The starting design is a 126-residue nanobody that sits against strands and loops of a PepSY domain-containing protein from Paenibacillaceae, mainly through its CDR3 and a patch of framework.

Target sequence: MTEAEAKRIALEFVSNQSSEHYSLNFISINRSPRNSKHWSIAFEVRPAGGGVLEGPVFVIVDEDNGNAWFFG

Starting nanobody: QVQLVESGGGLVQAGDSLRLSCAASGRTSPYRGTGWFRQALGKEREFVAVIRRSDGSTYYTDSVKGRFTISRDNAKNTVYLQMNSLKPEDTAVYYCARLRLSSSPSYGGGSLKFYWGQGTQVTVSS

The predicted pose of the binder on its target:
């Protein structure tokens, strides 16, 4: 799985999680330090009124099956 | 489940101060922060302020910076919003909210959602 493909999967995952009160904006993508078969995609949480709410939320993408989930 | 209960709202004049409280009761679930939103009549609910659970850092919407202060008392599981120099445009129902993250690698991936209180009315007359 390419970096670009993993990013696309993470963006699709967060778009399905959208809320009228916040958005998730892409920051970065890296290999997960916990599992080299995982991608870790960082998003900032922005309230609907602007600014940056909480420091980053991570989405994990499993390169073997394309599954995505919130790290936590 | 956790319940969020706001208090401290009321009718005041421009220039006055109010302090809102948000008390959490019941069993607490993991959360990332506690914040305040407000909704004026006929408008969308908008963000006001947040305090992070982990380090106590704060963020405010521009229209309230310098006038409003969010704080917390961990012993009482309570978050406060001190509102100074109130203006008629601050008139709204103020909602307390917690941002909760759940992780579900096997089933749907989890969620990132606000949990809301019932709201408390703040009315600022000119």
């Amino acid at each position: 799985m390419t970096e670009a493909e993993a990013k696309r999967i993470a963006l699709e995952f967060v778009s399905n999680q959208s809320s009228e009160h916040y958005s998730l904006n892409f920051i970065s993508i890296n290999r997960s330090p916990r599992n080299s078969k995982h991608w870790s995609i960082a998003f900032e949480v922005r309230p609907a009124g602007g600014g940056v709410l909480e420091g980053p939320v991570f989405v994990i993408v499993d390169e073997d099956n394309g599954n995505a989930w919130f790290f936590g | 489940q956790v319940q969020l209960v706001e208090s401290g709202g009321g009718l005041v004049q421009a220039g006055d101060s109010l302090r809102l409280s948000c008390a959490a009761s019941g069993r607490t679930s993991p959360y990332r922060g506690t914040g305040w939103f407000r909704q004026a009549l006929g408008k969308e609910r908008e963000f006001v302020a947040v305090i992070r659970r982990s380090d106590g850092s704060t963020y405010y919407t521009d229209s309230v910076k310098g006038r409003f202060t969010i704080s917390r008392d961990n012993a009482k599981n309570t978050v406060y919003l001190q509102m100074n120099s109130l203006k008629p445009e601050d008139t709204a129902v103020y909602y307390c909210a917690r941002l909760r993250l759940s992780s579900s690698p096997s089933y749907g991936g989890g969620s990132l959602k606000f949990y809301w209180g019932q709201g408390t009315q703040v009315t600022v007359s000119s």

Numbering is sequential along each chain and follows no antibody scheme. In CDR3, Leu112 rests against target Tyr22, Leu24 and Phe70, while Ser103 and Gly109 hydrogen-bond to the Phe70 backbone. Binder Phe47, Val50 and Phe114 surround target Leu53, and binder Arg32 and Arg52 meet target Glu54. All structures and outcomes here are computed predictions, with no binding measured. Each design makes replacements in the template, the best binder so far.

The first design, R100G+S104G+L112M, changes Leu112 along with Arg100, which has no stable contact, and Ser104, which grazes target Trp69. Against the template, predicted binding is much weaker. No reliable pose emerges, so contacts cannot show which replacement is responsible.

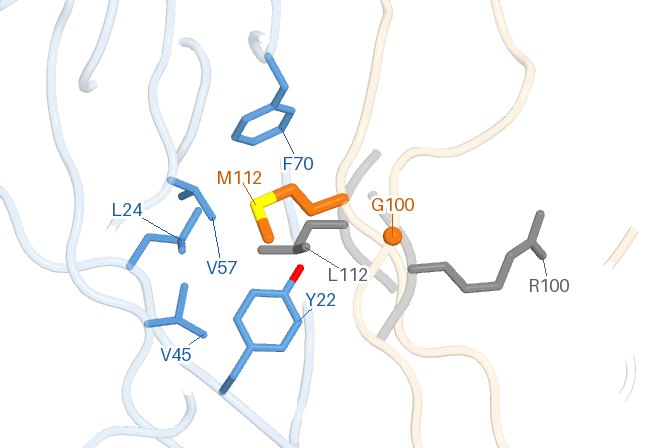
L112M and R100G near target Tyr22, Leu24 and Phe70, with old side chains gray, new ones orange and target residues blue. These views use one predicted model apiece and draw its polar contacts as dashes; the text counts only contacts that most of the models share.

L99F+L101F+S103A alters Leu99, which lightly touches target Tyr22, Val45, Leu53 and Glu54, and two partners of target Phe70, Leu101 and Ser103. For this variant, we expect far weaker binding than the template's. Its placement is uncertain. The rings may crowd the interface, and alanine lacks serine's hydrogen-bonding hydroxyl.

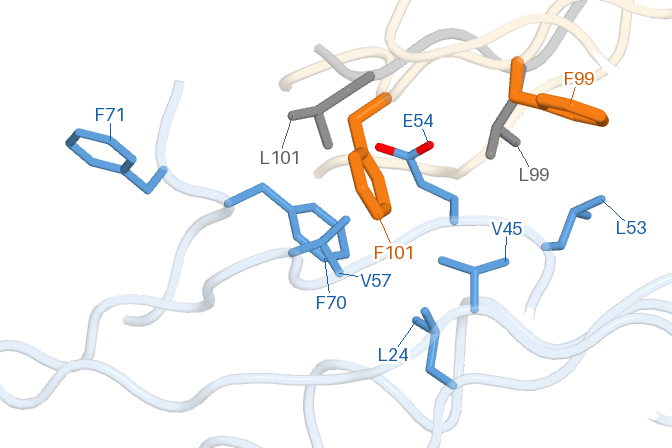
L101F and L99F with target Val45, Leu53, Glu54 and Phe70.

R32E+L99Y changes Leu99 again, together with Arg32, which lies against target Glu54 and Val57 and bonds to the Pro56 backbone. With these replacements, the binder's hold is predicted to loosen greatly. No clear pose results, possibly because Glu32 repels target Glu54 or tyrosine is too bulky.

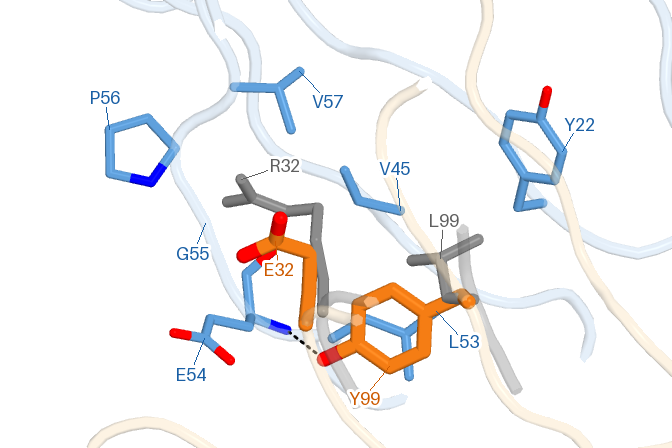
R32E and L99Y with target Leu53, Glu54, Pro56 and Val57.

D55N+S106D+F114L replaces two residues without stable contacts, plus Phe114, which touches target His21, Tyr22 and Leu53. The predicted binding outlook is positive, and this design becomes the template. Leu114 keeps Tyr22 and Leu53 but leaves His21. Binder Phe37 gains target Pro47 and Leu53, while binder Arg32 and Arg52 lose some packing. The smaller leucine may let the framework settle onto this nonpolar patch, though its effect is not isolated.

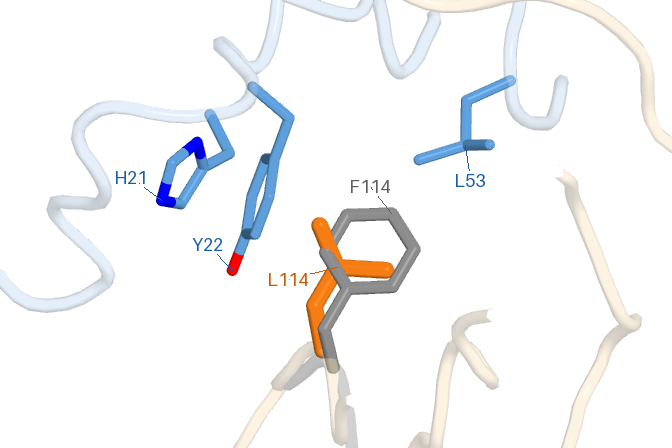
F114L with target His21, Tyr22 and Leu53.

G110D+L114F restores the ring beside target Tyr22 and Leu53 and replaces Gly110, which skims target Phe13, Gln17 and Phe70. If both are made, the template is predicted to remain much the better binder. The variant has no dependable pose. Since the starting design accommodates Phe114, suspicion falls on Asp110, which adds bulk and charge near aromatic residues.

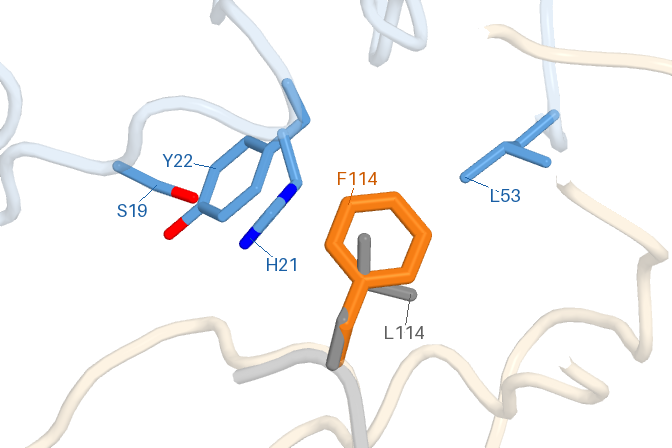
L114F with target Ser19, His21, Tyr22 and Leu53.

T34S+S104G+L112M changes Thr34, which has no lasting contact, Ser104 beside target Trp69, and Leu112, which meets target Tyr22, Leu24 and Phe70. Compared with the template, modelled binding is weaker. Gly104 gains a backbone hydrogen bond with target Phe70, and Met112 also reaches target Val45 and Val57. However, binder Phe37 trades target Pro47 and Leu53 for His21, and binder Phe47 loses Leu53. These framework losses may outweigh the gains.

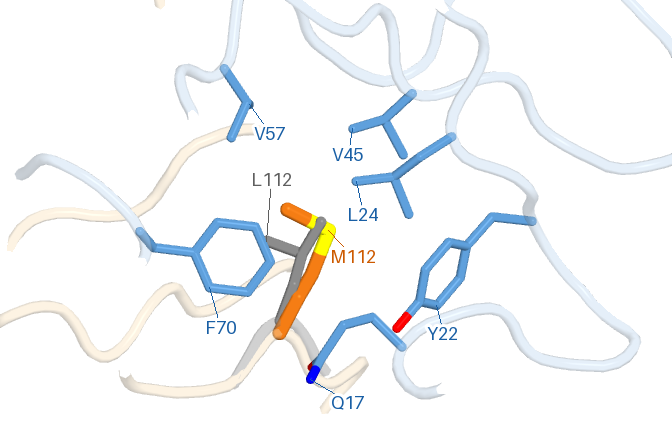
L112M with target Tyr22, Leu24, Val45, Val57 and Phe70.

S103M+G109W+G110L replaces Ser103 and Gly109, both bonded to the target Phe70 backbone, and Gly110 near target Phe13. Here we expect binding to fall far below the template's. No convincing pose is found. Three larger side chains plausibly keep the loop from lying close to the target strand.

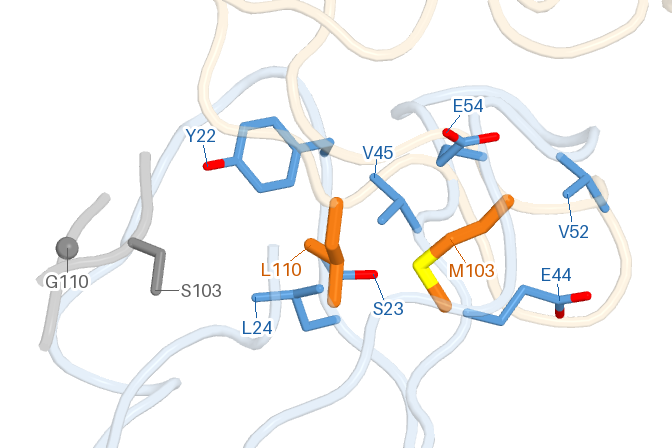
S103M and G110L, laid onto the earlier design's pose, with target Tyr22, Leu24, Val45 and Glu54.

G33A+S104G+L112M revisits Ser104 near target Trp69 and Leu112 on target Tyr22, Leu24 and Phe70, and changes Gly33, which lacks a stable contact. With all three present, the hold is predicted to tighten, making this the template. Ala33 brushes target Leu53, Gly104 bonds to the Phe70 backbone, and Met112 again extends to Val45 and Val57. The binder loses Arg52's salt bridge to target Glu54 and Ser103's hydrogen bond. Flexible methionine probably fills the nonpolar pocket more fully, but the same pair fares worse with T34S, so the result appears to depend on the accompanying CDR1 replacement.

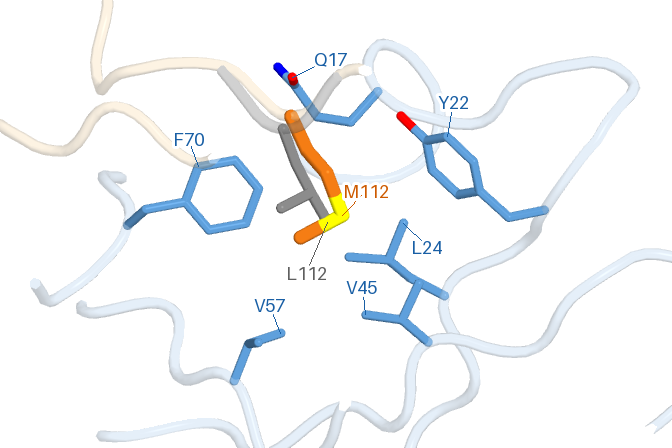
L112M with target Gln17, Tyr22, Val45, Val57 and Phe70.

R32F+L101R+G104S alters Arg32 on target Glu54, Leu101 on target Phe70, and Gly104, which bonds to that residue's backbone. The computed outlook for binding is strongly negative. The pose is unresolved. Removing a positive charge near glutamate, adding one at a nonpolar contact and stiffening the loop could each contribute.

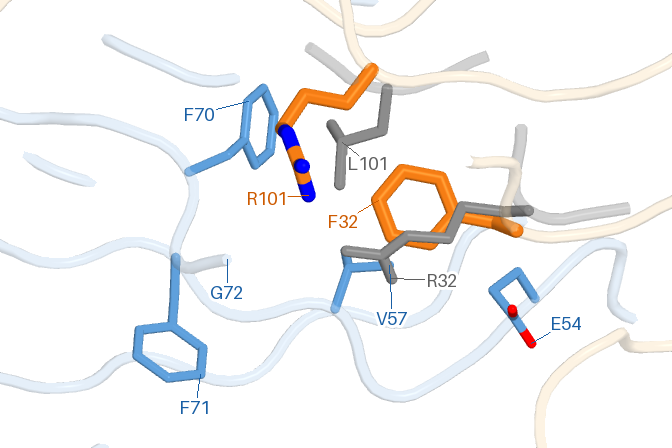
R32F and L101R with target Glu54, Val57 and Phe70.

R32S+Y59F+S111A changes Arg32 on target Glu54, Tyr59 on target Gly51, and Ser111, which grazes target Gln17 and Phe70. If these go ahead, the template is expected to bind far better than the variant. No reliable placement results. Each replacement removes a charged or hydroxyl group, and the lost charge beside Glu54 is one plausible cause.

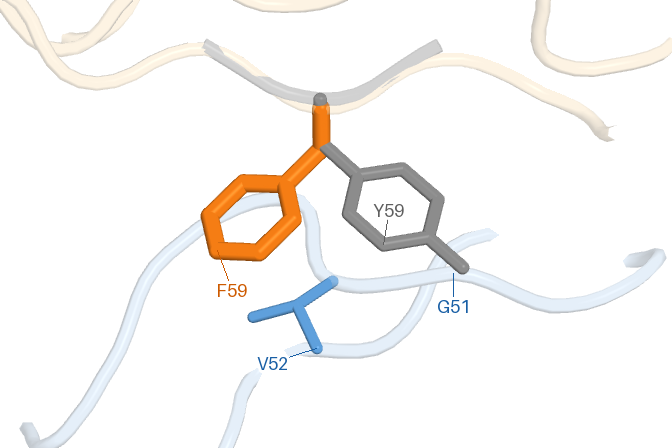
Y59F with target Gly51 and Val52.

R100G+S102E replaces Arg100, still without a stable contact, and Ser102, which only brushes target Phe70. Relative to the template, predicted binding is stronger, and both replacements carry forward. Neither residue gains a partner, so contacts do not explain the result. Glycine's flexibility or the shift in charge might favor the bound shape of CDR3.

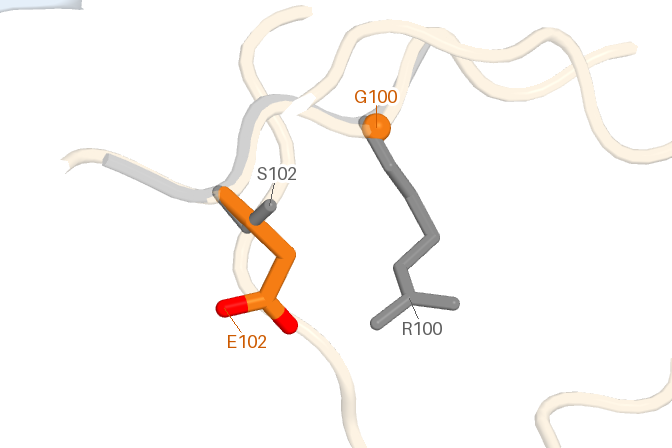
S102E and R100G, with no target residue close enough to be drawn.

V50I+L101P+G110Y changes Val50 on target Leu53, Leu101 on target Phe70, and Gly110 near target Phe13, Gln17 and Phe70. We expect this variant to bind much more weakly than the template. It has no well-defined pose. Proline may distort CDR3, and tyrosine may not fit where glycine sits.

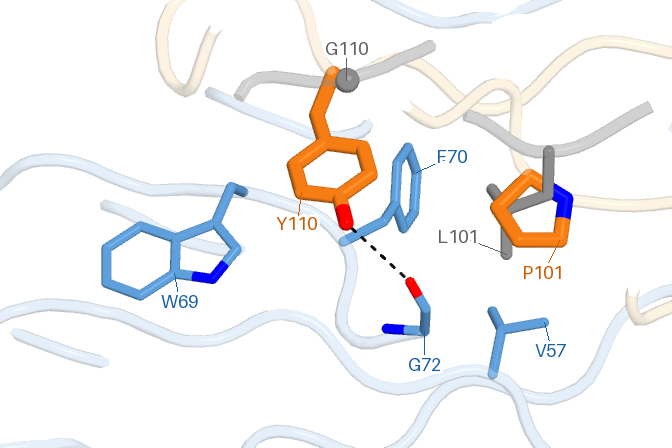
G110Y and L101P with target Val57, Trp69, Phe70 and Gly72.

A33V+P105T replaces Ala33, at the edge of target Leu53, and Pro105, which rests on target Trp69. With this pair, the modelled hold loosens sharply. Val33 meets target Glu54, while Thr105 barely reaches Trp69. Binder Arg52 regains its salt bridge but loses the template's hydrogen bonds to the target Val52 and Leu53 backbone. Those bonds and the fit of proline against an aromatic ring may matter more than the new contacts.

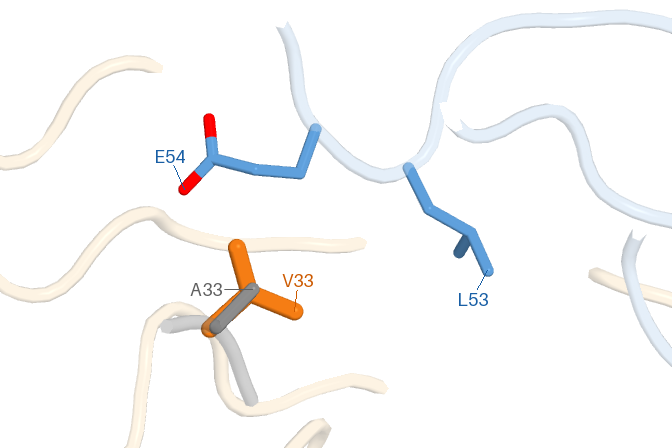
A33V with target Leu53 and Glu54.

A33V+L101R+K113Y changes Ala33 near target Leu53, Leu101 on target Phe70, and Lys113, which skims target Tyr22. The predicted binding outlook is decidedly negative. Yet Val33 contacts target Leu53 and Glu54, and Arg101 keeps Phe70 while adding Val57, a salt bridge to Glu54 and a bond to the Phe71 backbone. Tyr113 stays peripheral. Binder Arg52 again loses its bonds to the target backbone, suggesting that branched Val33 disturbs the fit against this loop.

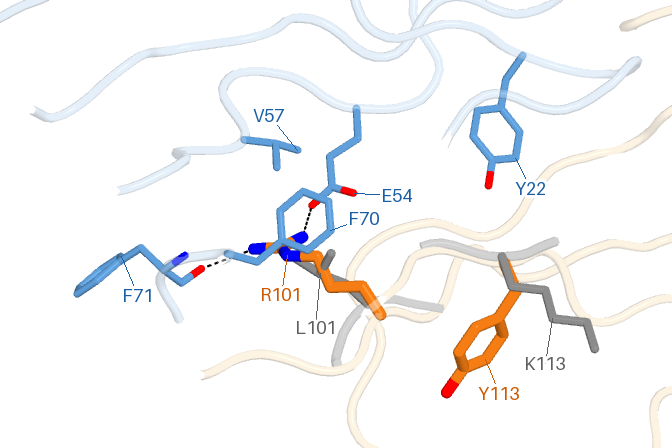
L101R and K113Y with target Tyr22, Glu54, Phe70 and Phe71.

R32K+S103D+L114I replaces Arg32, now touching target Glu54 and bonded to the Phe71 backbone, Ser103 on target Gly72, and Leu114 on target Tyr22. If all are made, the template remains by far the better predicted binder. Lys32 and Ile114 preserve those contacts, but Asp103 has no stable partner. Binder Gly104 loses its bond to target Phe70, and binder Leu99 leaves target Glu54. Aspartate may be repelled by the target's terminal carboxylate at Gly72, shifting the loop.

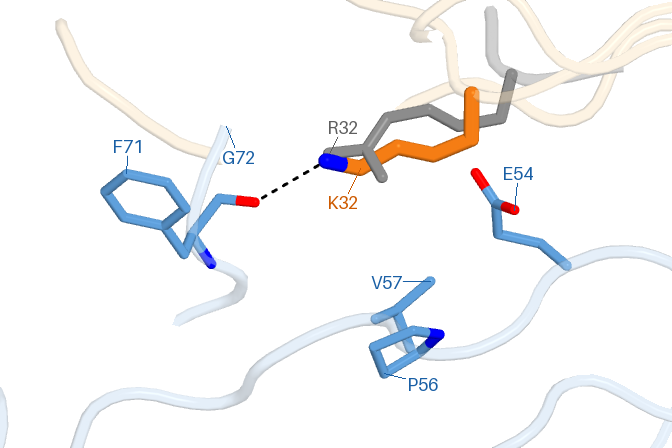
R32K with target Glu54, Phe71 and Gly72.

R32Y+L99E+L114M changes Arg32 and Leu114 at those same contacts, plus Leu99, now against target Val45 and Glu54. Versus the template, computed binding is far weaker. No trustworthy pose emerges. Glu99 would put a negative charge beside both a nonpolar residue and another glutamate, a likely penalty compounded by losing Arg32.

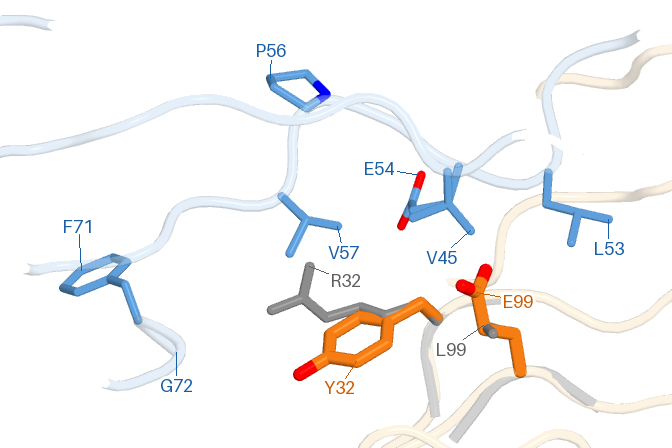
R32Y and L99E, laid onto the earlier design's pose, with target Val45, Glu54 and Phe71.

S103R+G109A+L114M alters Ser103 on target Gly72, Gly109 bonded to target Phe70, and Leu114 on target Tyr22. For this design, we expect much weaker binding than the template's. Ala109 and Met114 keep those contacts, but Arg103 only grazes Gly72. Binder Gly104 loses its Phe70 bond and Pro105 leaves target Trp69, suggesting that added bulk lifts this stretch of CDR3 off the strand.

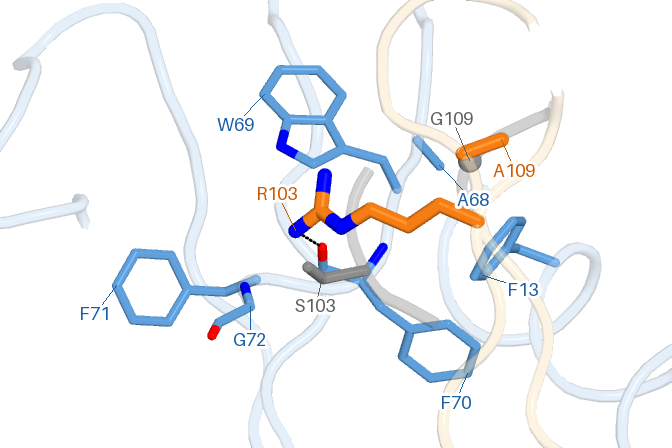
G109A and S103R with target Trp69, Phe70 and Gly72.

The best design overall is G33A+D55N+R100G+S102E+S104G+S106D+L112M+F114L. It has a confidently modelled interface and is predicted to bind far better than the starting design.

Final nanobody: QVQLVESGGGLVQAGDSLRLSCAASGRTSPYRATGWFRQALGKEREFVAVIRRSNGSTYYTDSVKGRFTISRDNAKNTVYLQMNSLKPEDTAVYYCARLGLESGPDYGGGSMKLYWGQGTQVTVSS

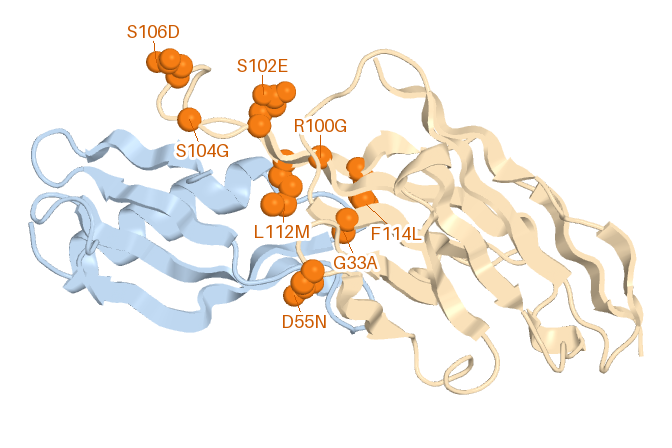
The final complex, with the target pale blue, the binder pale orange and side chains that differ from the start as orange spheres.

The predictions favor a CDR3 lying close along target Trp69 and Phe70, with Gly104 and Gly109 making backbone hydrogen bonds, Leu101 and Pro105 covering the aromatic rings, and small residues at Ser103 and Gly110. They favor a flexible nonpolar side chain, Met112, in the pocket of target Tyr22, Leu24, Val45, Val57 and Phe70, flanked by binder Leu99 and Leu114. Binder Phe37, Phe47 and Val50 supply nonpolar cover for target Leu53, while binder Arg32 and Arg52 offer positive charge and hydrogen bonds to the target backbone around Glu54.

Designs fare poorly when they replace Arg32 or Leu101, put valine at 33, put rings or an acid at 99, or add bulk or charge at 103, 109 or 110, although none of these replacements is tested alone. Context also matters: R100G+S104G+L112M is strongly disfavored in the starting design, yet all three belong to the best one.